Client: The target is a putative bacterial pterin-4-alpha-carbinolamine dehydratase.

Target sequence: MLLSSTELSEQLSRLNGWDVVEGELQKTYRLETFPEAIQFVHLVADLAESLDHHPNILIEYRNVTLTVSTHDEGGITEKDIMLAKGCEELV

Starting minibinder sequence: RSNTTLRVTIEPDDDDDDDGRVRMRVRWPDGGEWIYRNIDEEDAEYIVERLREKYNVEVERRR

Predicted structure:
Amino acid sequence: MLLSSTELSEQLSRLNGWDVVEGELQKTYRLETFPEAIQFVHLVADLAESLDHHPNILIEYRNVTLTVSTHDEGGITEKDIMLAKGCEELV
Amino acid sequence: RSNTTLRVTIEPDDDDDDDGRVRMRVRWPDGGEWIYRNIDEEDAEYIVERLREKYNVEVERRR
């Protein structure tokens, strides 16, 4: 179920550095080393599997950009927020 | 441990054919896509091996 703009704004205010870009939640994590970036990506894989919800990830050396939305709802839902919150716990 | 099959494509990165760097795309069944840009072959193999610890991984190399 899509979040209202008010609900989305409230959830964004509780996240650190996540933004809405073209209708999707997005954040770039900058790790200190490439092995740490790969480790982070693999932890995100575990999270995504547990939620049955997988983000798009762009890995450029130590920079990991996560982009997520719920495409069959056409926007951002609680599933997307749960993923973003989980990612914040991994760093 | 998972029966999930990831489809991995490894190909030359768009703008650096001469330096041997590759782009690796990992496709999840639900449409999630992970893109590793500008990595060397050894890093690509490392990433695939880490994924194979938990998933079925099918790799296609494109030239």
């Amino acid at each position: 179920m899509l979040l209202s703009s008010t609900e989305l704004s409230e959830q964004l205010s509780r996240l650190n550095g996540w933004d809405v870009v073209e209708g999707e939640l997005q954040k770039t994590y900058r790790l200190e080393t490439f092995p740490e970036a790969i480790q982070f990506v693999h932890l995100v894989a575990d999270l995504a599997e547990s939620l049955d919800h997988h983000p798009n990830i762009l890995i450029e050396y130590r920079n990991v950009t996560l982009t997520v939305s719920t495409h069959d709802e056409g926007g951002i839902t609680e599933k997307d927020i749960m993923l973003a919150k989980g990612c914040e716990e991994l760093v | 441990r998972s029966n999930t099959t990831l489809r991995v494509t490894i190909e030359p990165d768009d703008d650096d054919d001469d330096d041997g760097r590759v782009r690796m795309r990992v496709r999840w069944p639900d449409g999630g896509e992970w893109i590793y840009r500008n990595i060397d072959e050894e890093d690509a193999e490392y990433i695939v091996e880490r994924l194979r610890e938990k998933y079925n991984v099918e790799v296609e190399r494109r030239r």

Consultant: All structures and substitution effects discussed here come from computational prediction, and none is measured.

Client: The first design makes E53→A in the binder's first helix, where the glutamate has no lasting contact with the target. My colleague thinks it binds more poorly than the starting sequence. Is that true?

Consultant: No, predicted binding is comparable. Alanine doesn't engage the target either, so there is probably little to lose or gain. The starting design remains the incumbent, the best so far, on which the next substitution is made.

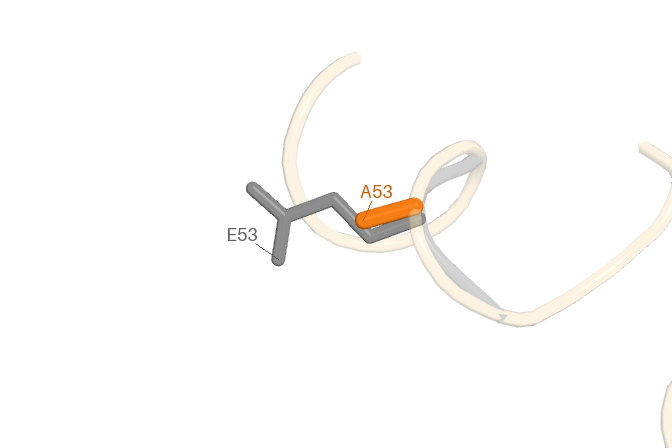
Close-up of E53→A, with the old side chain gray and the new one orange; target residues, blue in these views, are too distant to appear here. Only one of the repeated predictions is pictured each time, with dashes for its possible hydrogen bonds; a bond that most other predictions lack is treated as absent in the text.

Client: Binder Y55 sits in a loop and rests against target E49. Would Y55→T bind more weakly than the incumbent, or more strongly?

Consultant: Far more weakly, by the prediction, so Y55 stays. The binder no longer has a reliable placement on the target. Threonine is probably too short to replace the broad surface that the ring lays against the glutamate.

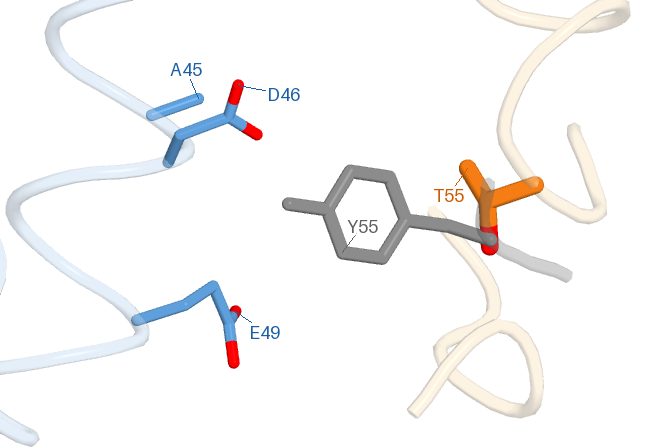
Y55→T, with target A45, D46 and E49.

Client: I47, in the binder's helix, touches target I38. In what direction, if any, would I47→L move binding?

Consultant: Sharply downward in the prediction, and I47 is kept. No dependable complex emerges, so there are no new contacts to read. The two side chains match in size and hydrophobicity, which suggests that the fit depends on where they branch.

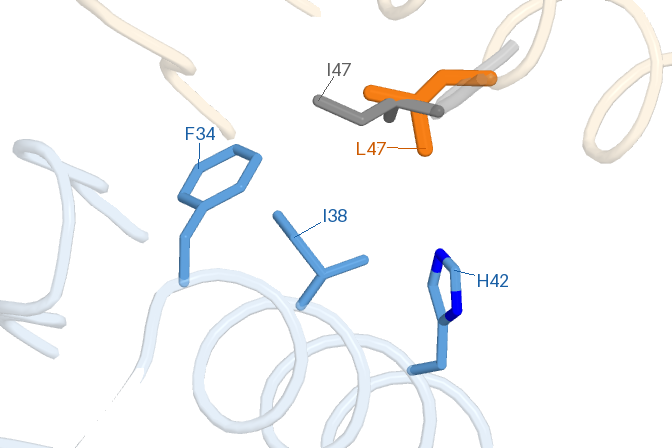
I47→L, with target F34, I38 and H42.

Client: W34, on the binder's third strand, lies against target V41, A45 and I57 and hydrogen-bonds to the backbone of target P55. Describe the change in predicted affinity from W34→F.

Consultant: Predicted affinity rises greatly, and this becomes the incumbent. Phenylalanine keeps those hydrophobic contacts but gives up the hydrogen bond, and binder R37 stops touching target E60. The smaller ring may sit more comfortably between the target's helix and strand, though the contacts alone don't explain the gain.

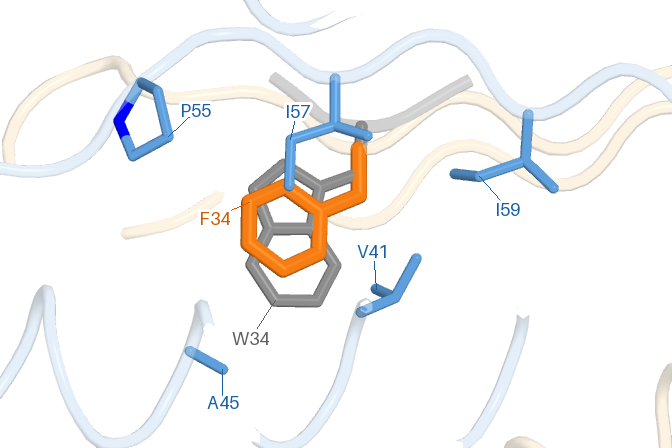
W34→F, with target V41, A45, P55, I57 and I59.

Client: W28, on the binder's second strand, covers target A45, E49 and H54. How does W28→Q look for binding?

Consultant: Very poor: modelled binding deteriorates badly, so W28 stays. The binder's position becomes uncertain. A flexible, polar glutamine probably cannot stand in for a large flat ring spanning the target's helix and neighbouring loop.

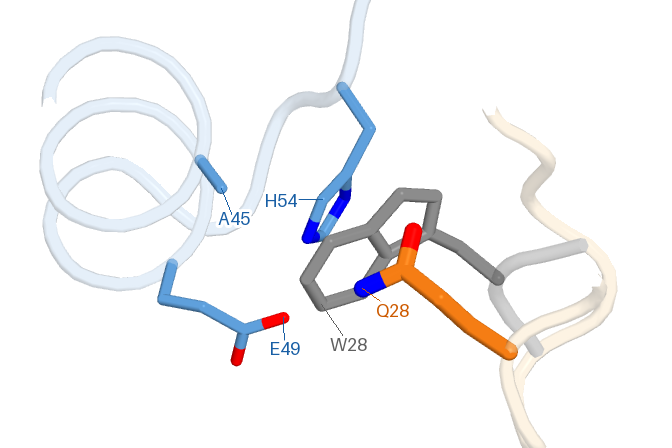
W28→Q, with target A45, E49 and H54.

Client: Y36, on the binder's third strand, contacts target I38 and I59. My colleague expects Y36→A to bind more poorly than the incumbent. What is your opinion?

Consultant: The prediction agrees with your colleague, by a wide margin, and Y36 is retained. No convincing bound arrangement appears. Cutting the side chain to a methyl group likely leaves a gap beside those isoleucines.

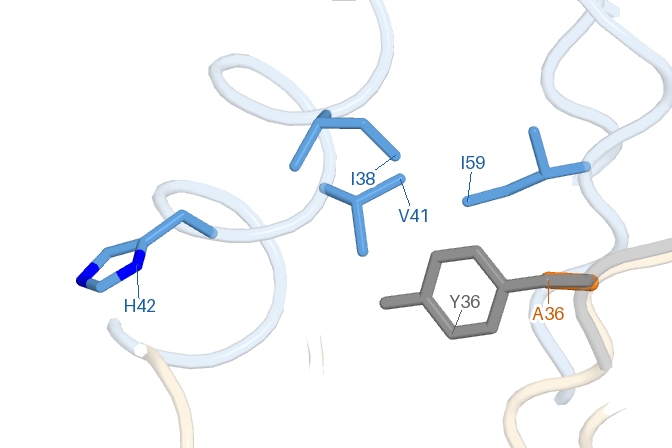
Y36→A, with target I38, V41, H42 and I59.

Client: The binder's new F34 nestles against target V41, A45 and I57. Would F34→V be weaker or stronger?

Consultant: Much weaker, as computed, so phenylalanine carries forward. The complex can't be modelled with confidence. Valine is hydrophobic but probably too short for this patch, which seems to suit an aromatic ring, and phenylalanine more than tryptophan.

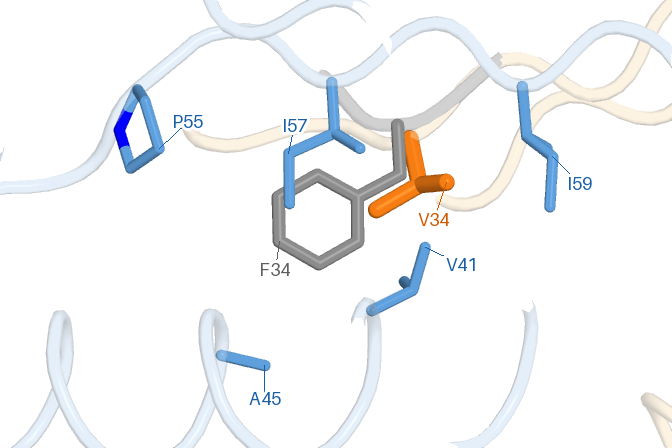
Binder F34→V, with target V41, A45, P55, I57 and I59.

Client: R50, in the binder's helix, leans on target H42. Which way, if any, would R50→E move binding?

Consultant: Upward, according to the prediction, and the incumbent now carries both W34→F and R50→E. Glutamate still lies against target H42 and adds a hydrogen bond to it. A carboxylate can accept a hydrogen bond from the histidine ring, which plausibly makes it a better partner than arginine.

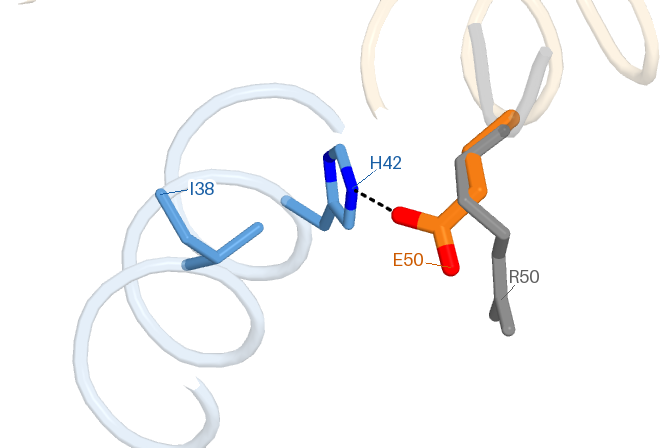
R50→E, with target I38 and H42.

Client: K54, in the same binder helix, forms a salt bridge with target D46. What happens to predicted affinity with K54→A?

Consultant: Predicted affinity holds steady, and the incumbent is unchanged. Alanine loses the salt bridge and makes no stable contact in its place. That charge pair may add little because water competes for both partners.

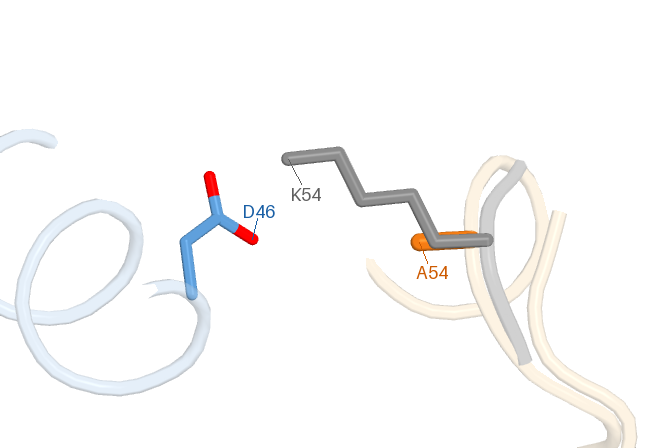
K54→A, with target D46.

Client: D15 lies in a binder loop and has no persistent target contact. How does D15→E look?

Consultant: Unremarkable, with modelled binding about the same, so D15 stays. Glutamate finds no partner on the target either. Lengthening the side chain while keeping its charge presumably changes little this far from the interface.

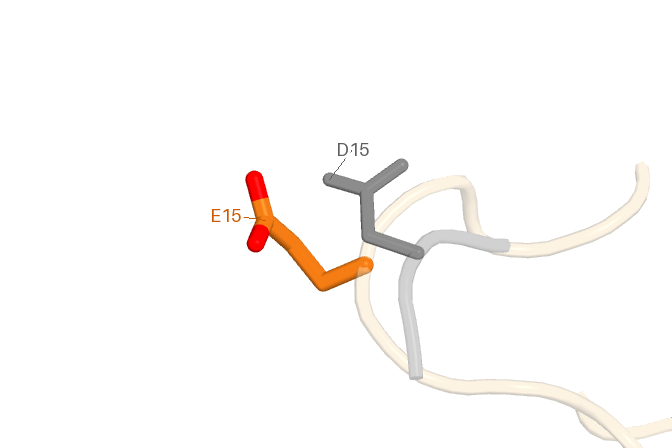
D15→E, with no target residue near enough to show.

Client: R37, on the binder's third strand, makes a backbone-to-backbone hydrogen bond with target I59. Is my colleague correct that R37→G binds more poorly?

Consultant: Yes, it is predicted to be weaker, and R37 is kept. The backbone hydrogen bond survives, so the contacts don't account for the drop. Glycine is flexible and generally a poor strand former, so it may loosen the strand that pairs with the target.

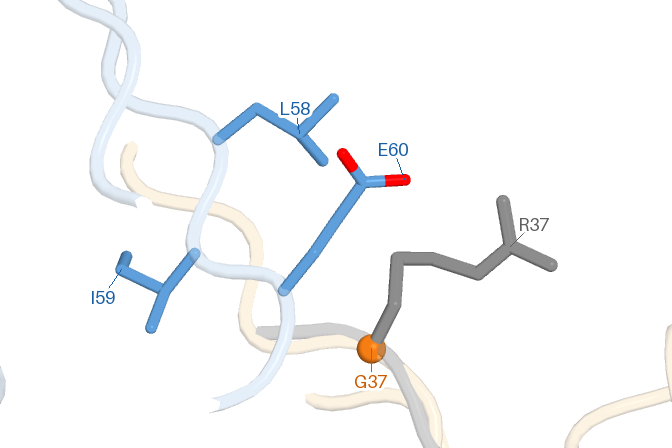
R37→G, with target L58, I59 and E60.

Client: E41, in the binder's helix, makes no regular contact with the target. Would E41→R weaken binding or strengthen it?

Consultant: Probably neither; the predictions are roughly equal, and the incumbent stands. Arginine also stays clear of the target, which may be why the charge reversal is tolerated. Elsewhere, binder L51 settles against target H42 with no evident benefit.

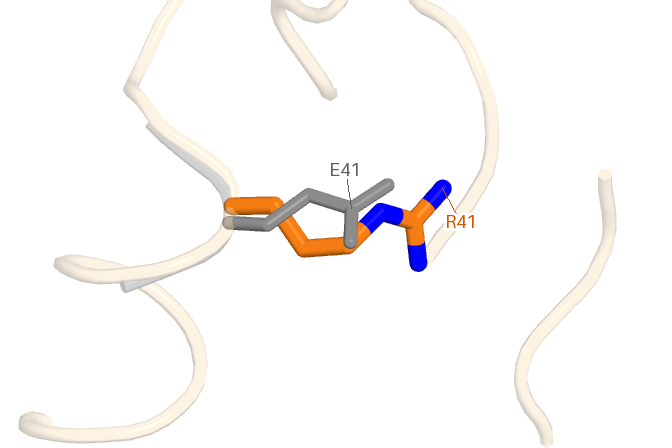
E41→R, with no target residue close enough to draw.

Client: In the incumbent, that helix residue L51 only grazes target H42. In what direction would L51→I move binding, if at all?

Consultant: In no direction; computed binding stays put, and L51 remains. Isoleucine likewise just brushes the histidine, while binder W28 loses its contact with target E49. Branching seems to matter less at this marginal position than at binder position 47.

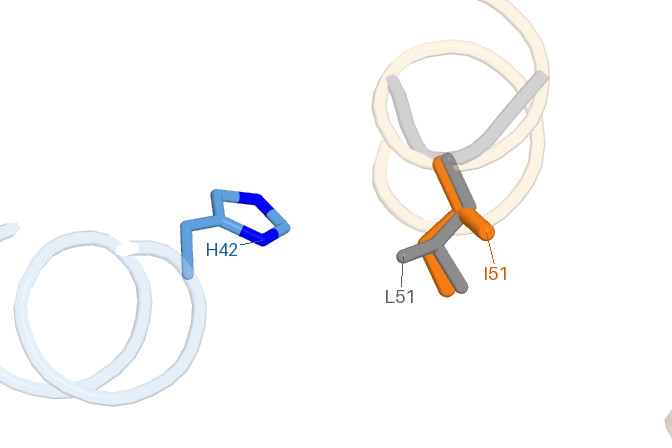
L51→I, with target H42.

Client: R7, on the binder's first strand, has no sustained target contact. Describe the effect of R7→L on predicted affinity.

Consultant: Predicted affinity is essentially level, so the substitution isn't adopted. Leucine doesn't engage the target either, and added hydrophobic surface is unlikely to help without a partner.

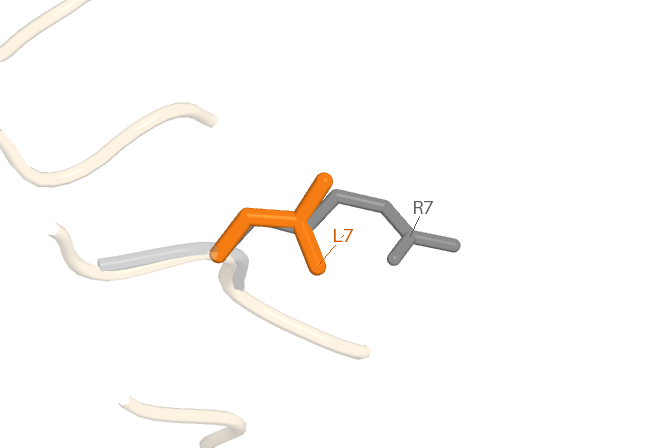
R7→L, with no target residue in range.

Client: The binder's own E49, in its helix, has no consistent contact with the target. How does E49→A look for binding?

Consultant: Neutral, with expected binding about unchanged and the incumbent retained. Alanine makes no lasting contact either. It generally suits helices, so the fold probably absorbs the change.

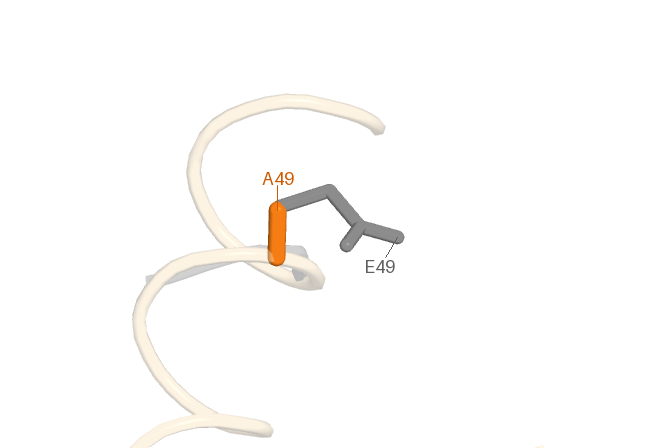
Binder E49→A, with no target residue near enough to appear.

Client: I39, on the binder's third strand, sits against target F34. My colleague suspects that I39→Y binds more poorly. Do you agree?

Consultant: Yes, the predicted loss is large, and I39 stays. Tyrosine touches target F34 and also reaches target I38, but binder I47 loses its own contact with I38. The bulky ring may crowd the binder's helix away, so a new contact can come at the cost of a more useful one.

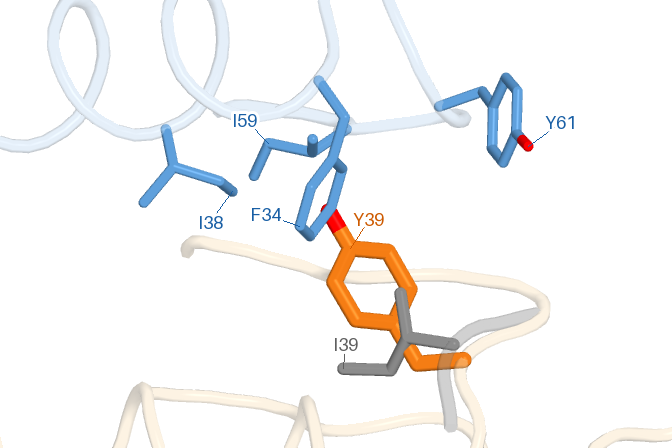
I39→Y, with target F34, I38, I59 and Y61.

Client: Take binder I39 again, resting on target F34. Would I39→L be weaker than the incumbent, or stronger?

Consultant: Roughly equal in the prediction, so the incumbent holds. Leucine keeps the contact with target F34. Together with the tyrosine result, this suggests that the position accepts a medium aliphatic side chain of either shape but has little room for more.

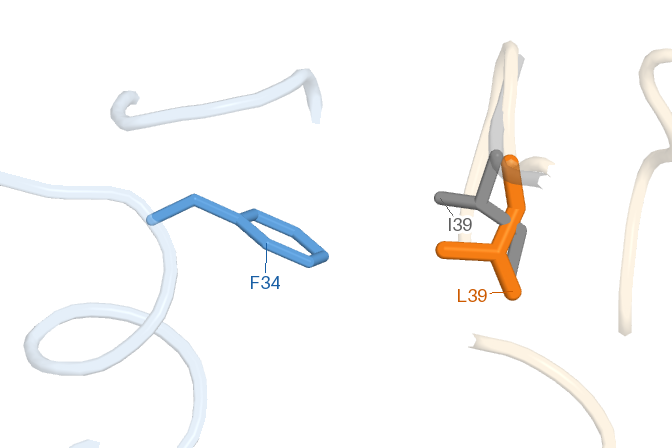
I39→L, with target F34.

Client: Binder Y36 lies against target I38 and I59. Which way, if any, would Y36→F shift binding?

Consultant: Steeply downward, as modelled, so tyrosine is kept. Phenylalanine still touches both isoleucines, but along the binder's helix D43 loses target F34, I47 loses target I38, and E50 loses its hydrogen bond to target H42. The hydroxyl may help position that helix, although no target hydrogen bond to it is evident. Alanine also lacks that group and also fares badly.

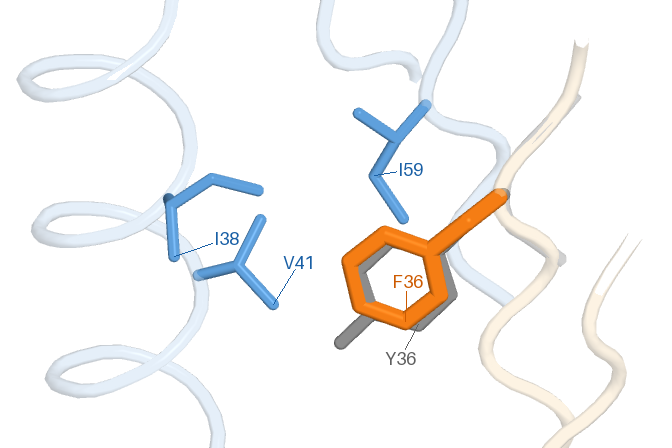
Y36→F, with target I38, V41 and I59.

Client: Which design comes out best overall?

Consultant: The one carrying W34→F and R50→E. It is predicted to bind far better than the starting design, with a confidently modelled interface.

Final sequence: RSNTTLRVTIEPDDDDDDDGRVRMRVRWPDGGEFIYRNIDEEDAEYIVEELREKYNVEVERRR

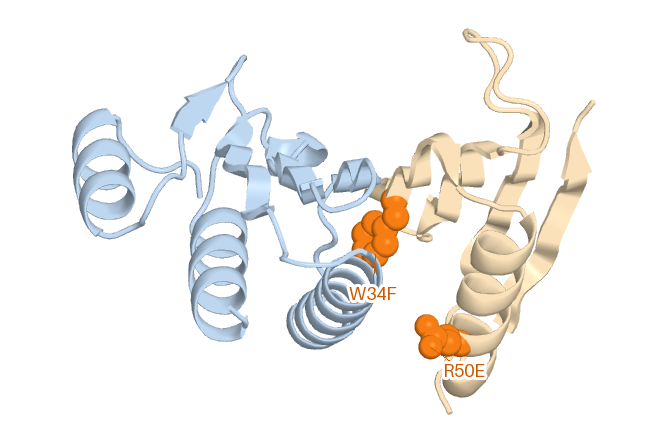
The whole final complex, with the target pale blue, the binder pale orange and the substituted binder side chains F34 and E50 as orange spheres.

Client: What does this target want from a binder?

Consultant: The predictions favor a binder strand that pairs with the target's strand, with the backbone of binder E33, I35 and R37 hydrogen-bonding to target I57 and I59. Along that binder strand, they favor phenylalanine at 34 against target V41, A45, P55 and I57, tyrosine at 36 against target I38 and I59, and isoleucine or leucine at 39 against target F34.

From the binder's helix, they favor isoleucine at 47 on target I38 and glutamate at 50 hydrogen-bonding to target H42. Large aromatics, binder W28 and Y55, cover the region around target E49, with W28 also reaching target A45 and H54. Binder D30 and T4 hydrogen-bond to target H54 and E49 respectively, but no substitution tests their importance.

The substitutions at binder positions 7, 15, 41, 49, 51, 53 and 54 make little predicted difference, even where a salt bridge is lost. What the predictions disfavor in the binder is replacing the interface aromatics with smaller nonaromatic residues, removing the hydroxyl at 36, or placing glycine at 37, a bulky tyrosine at 39 or leucine at 47.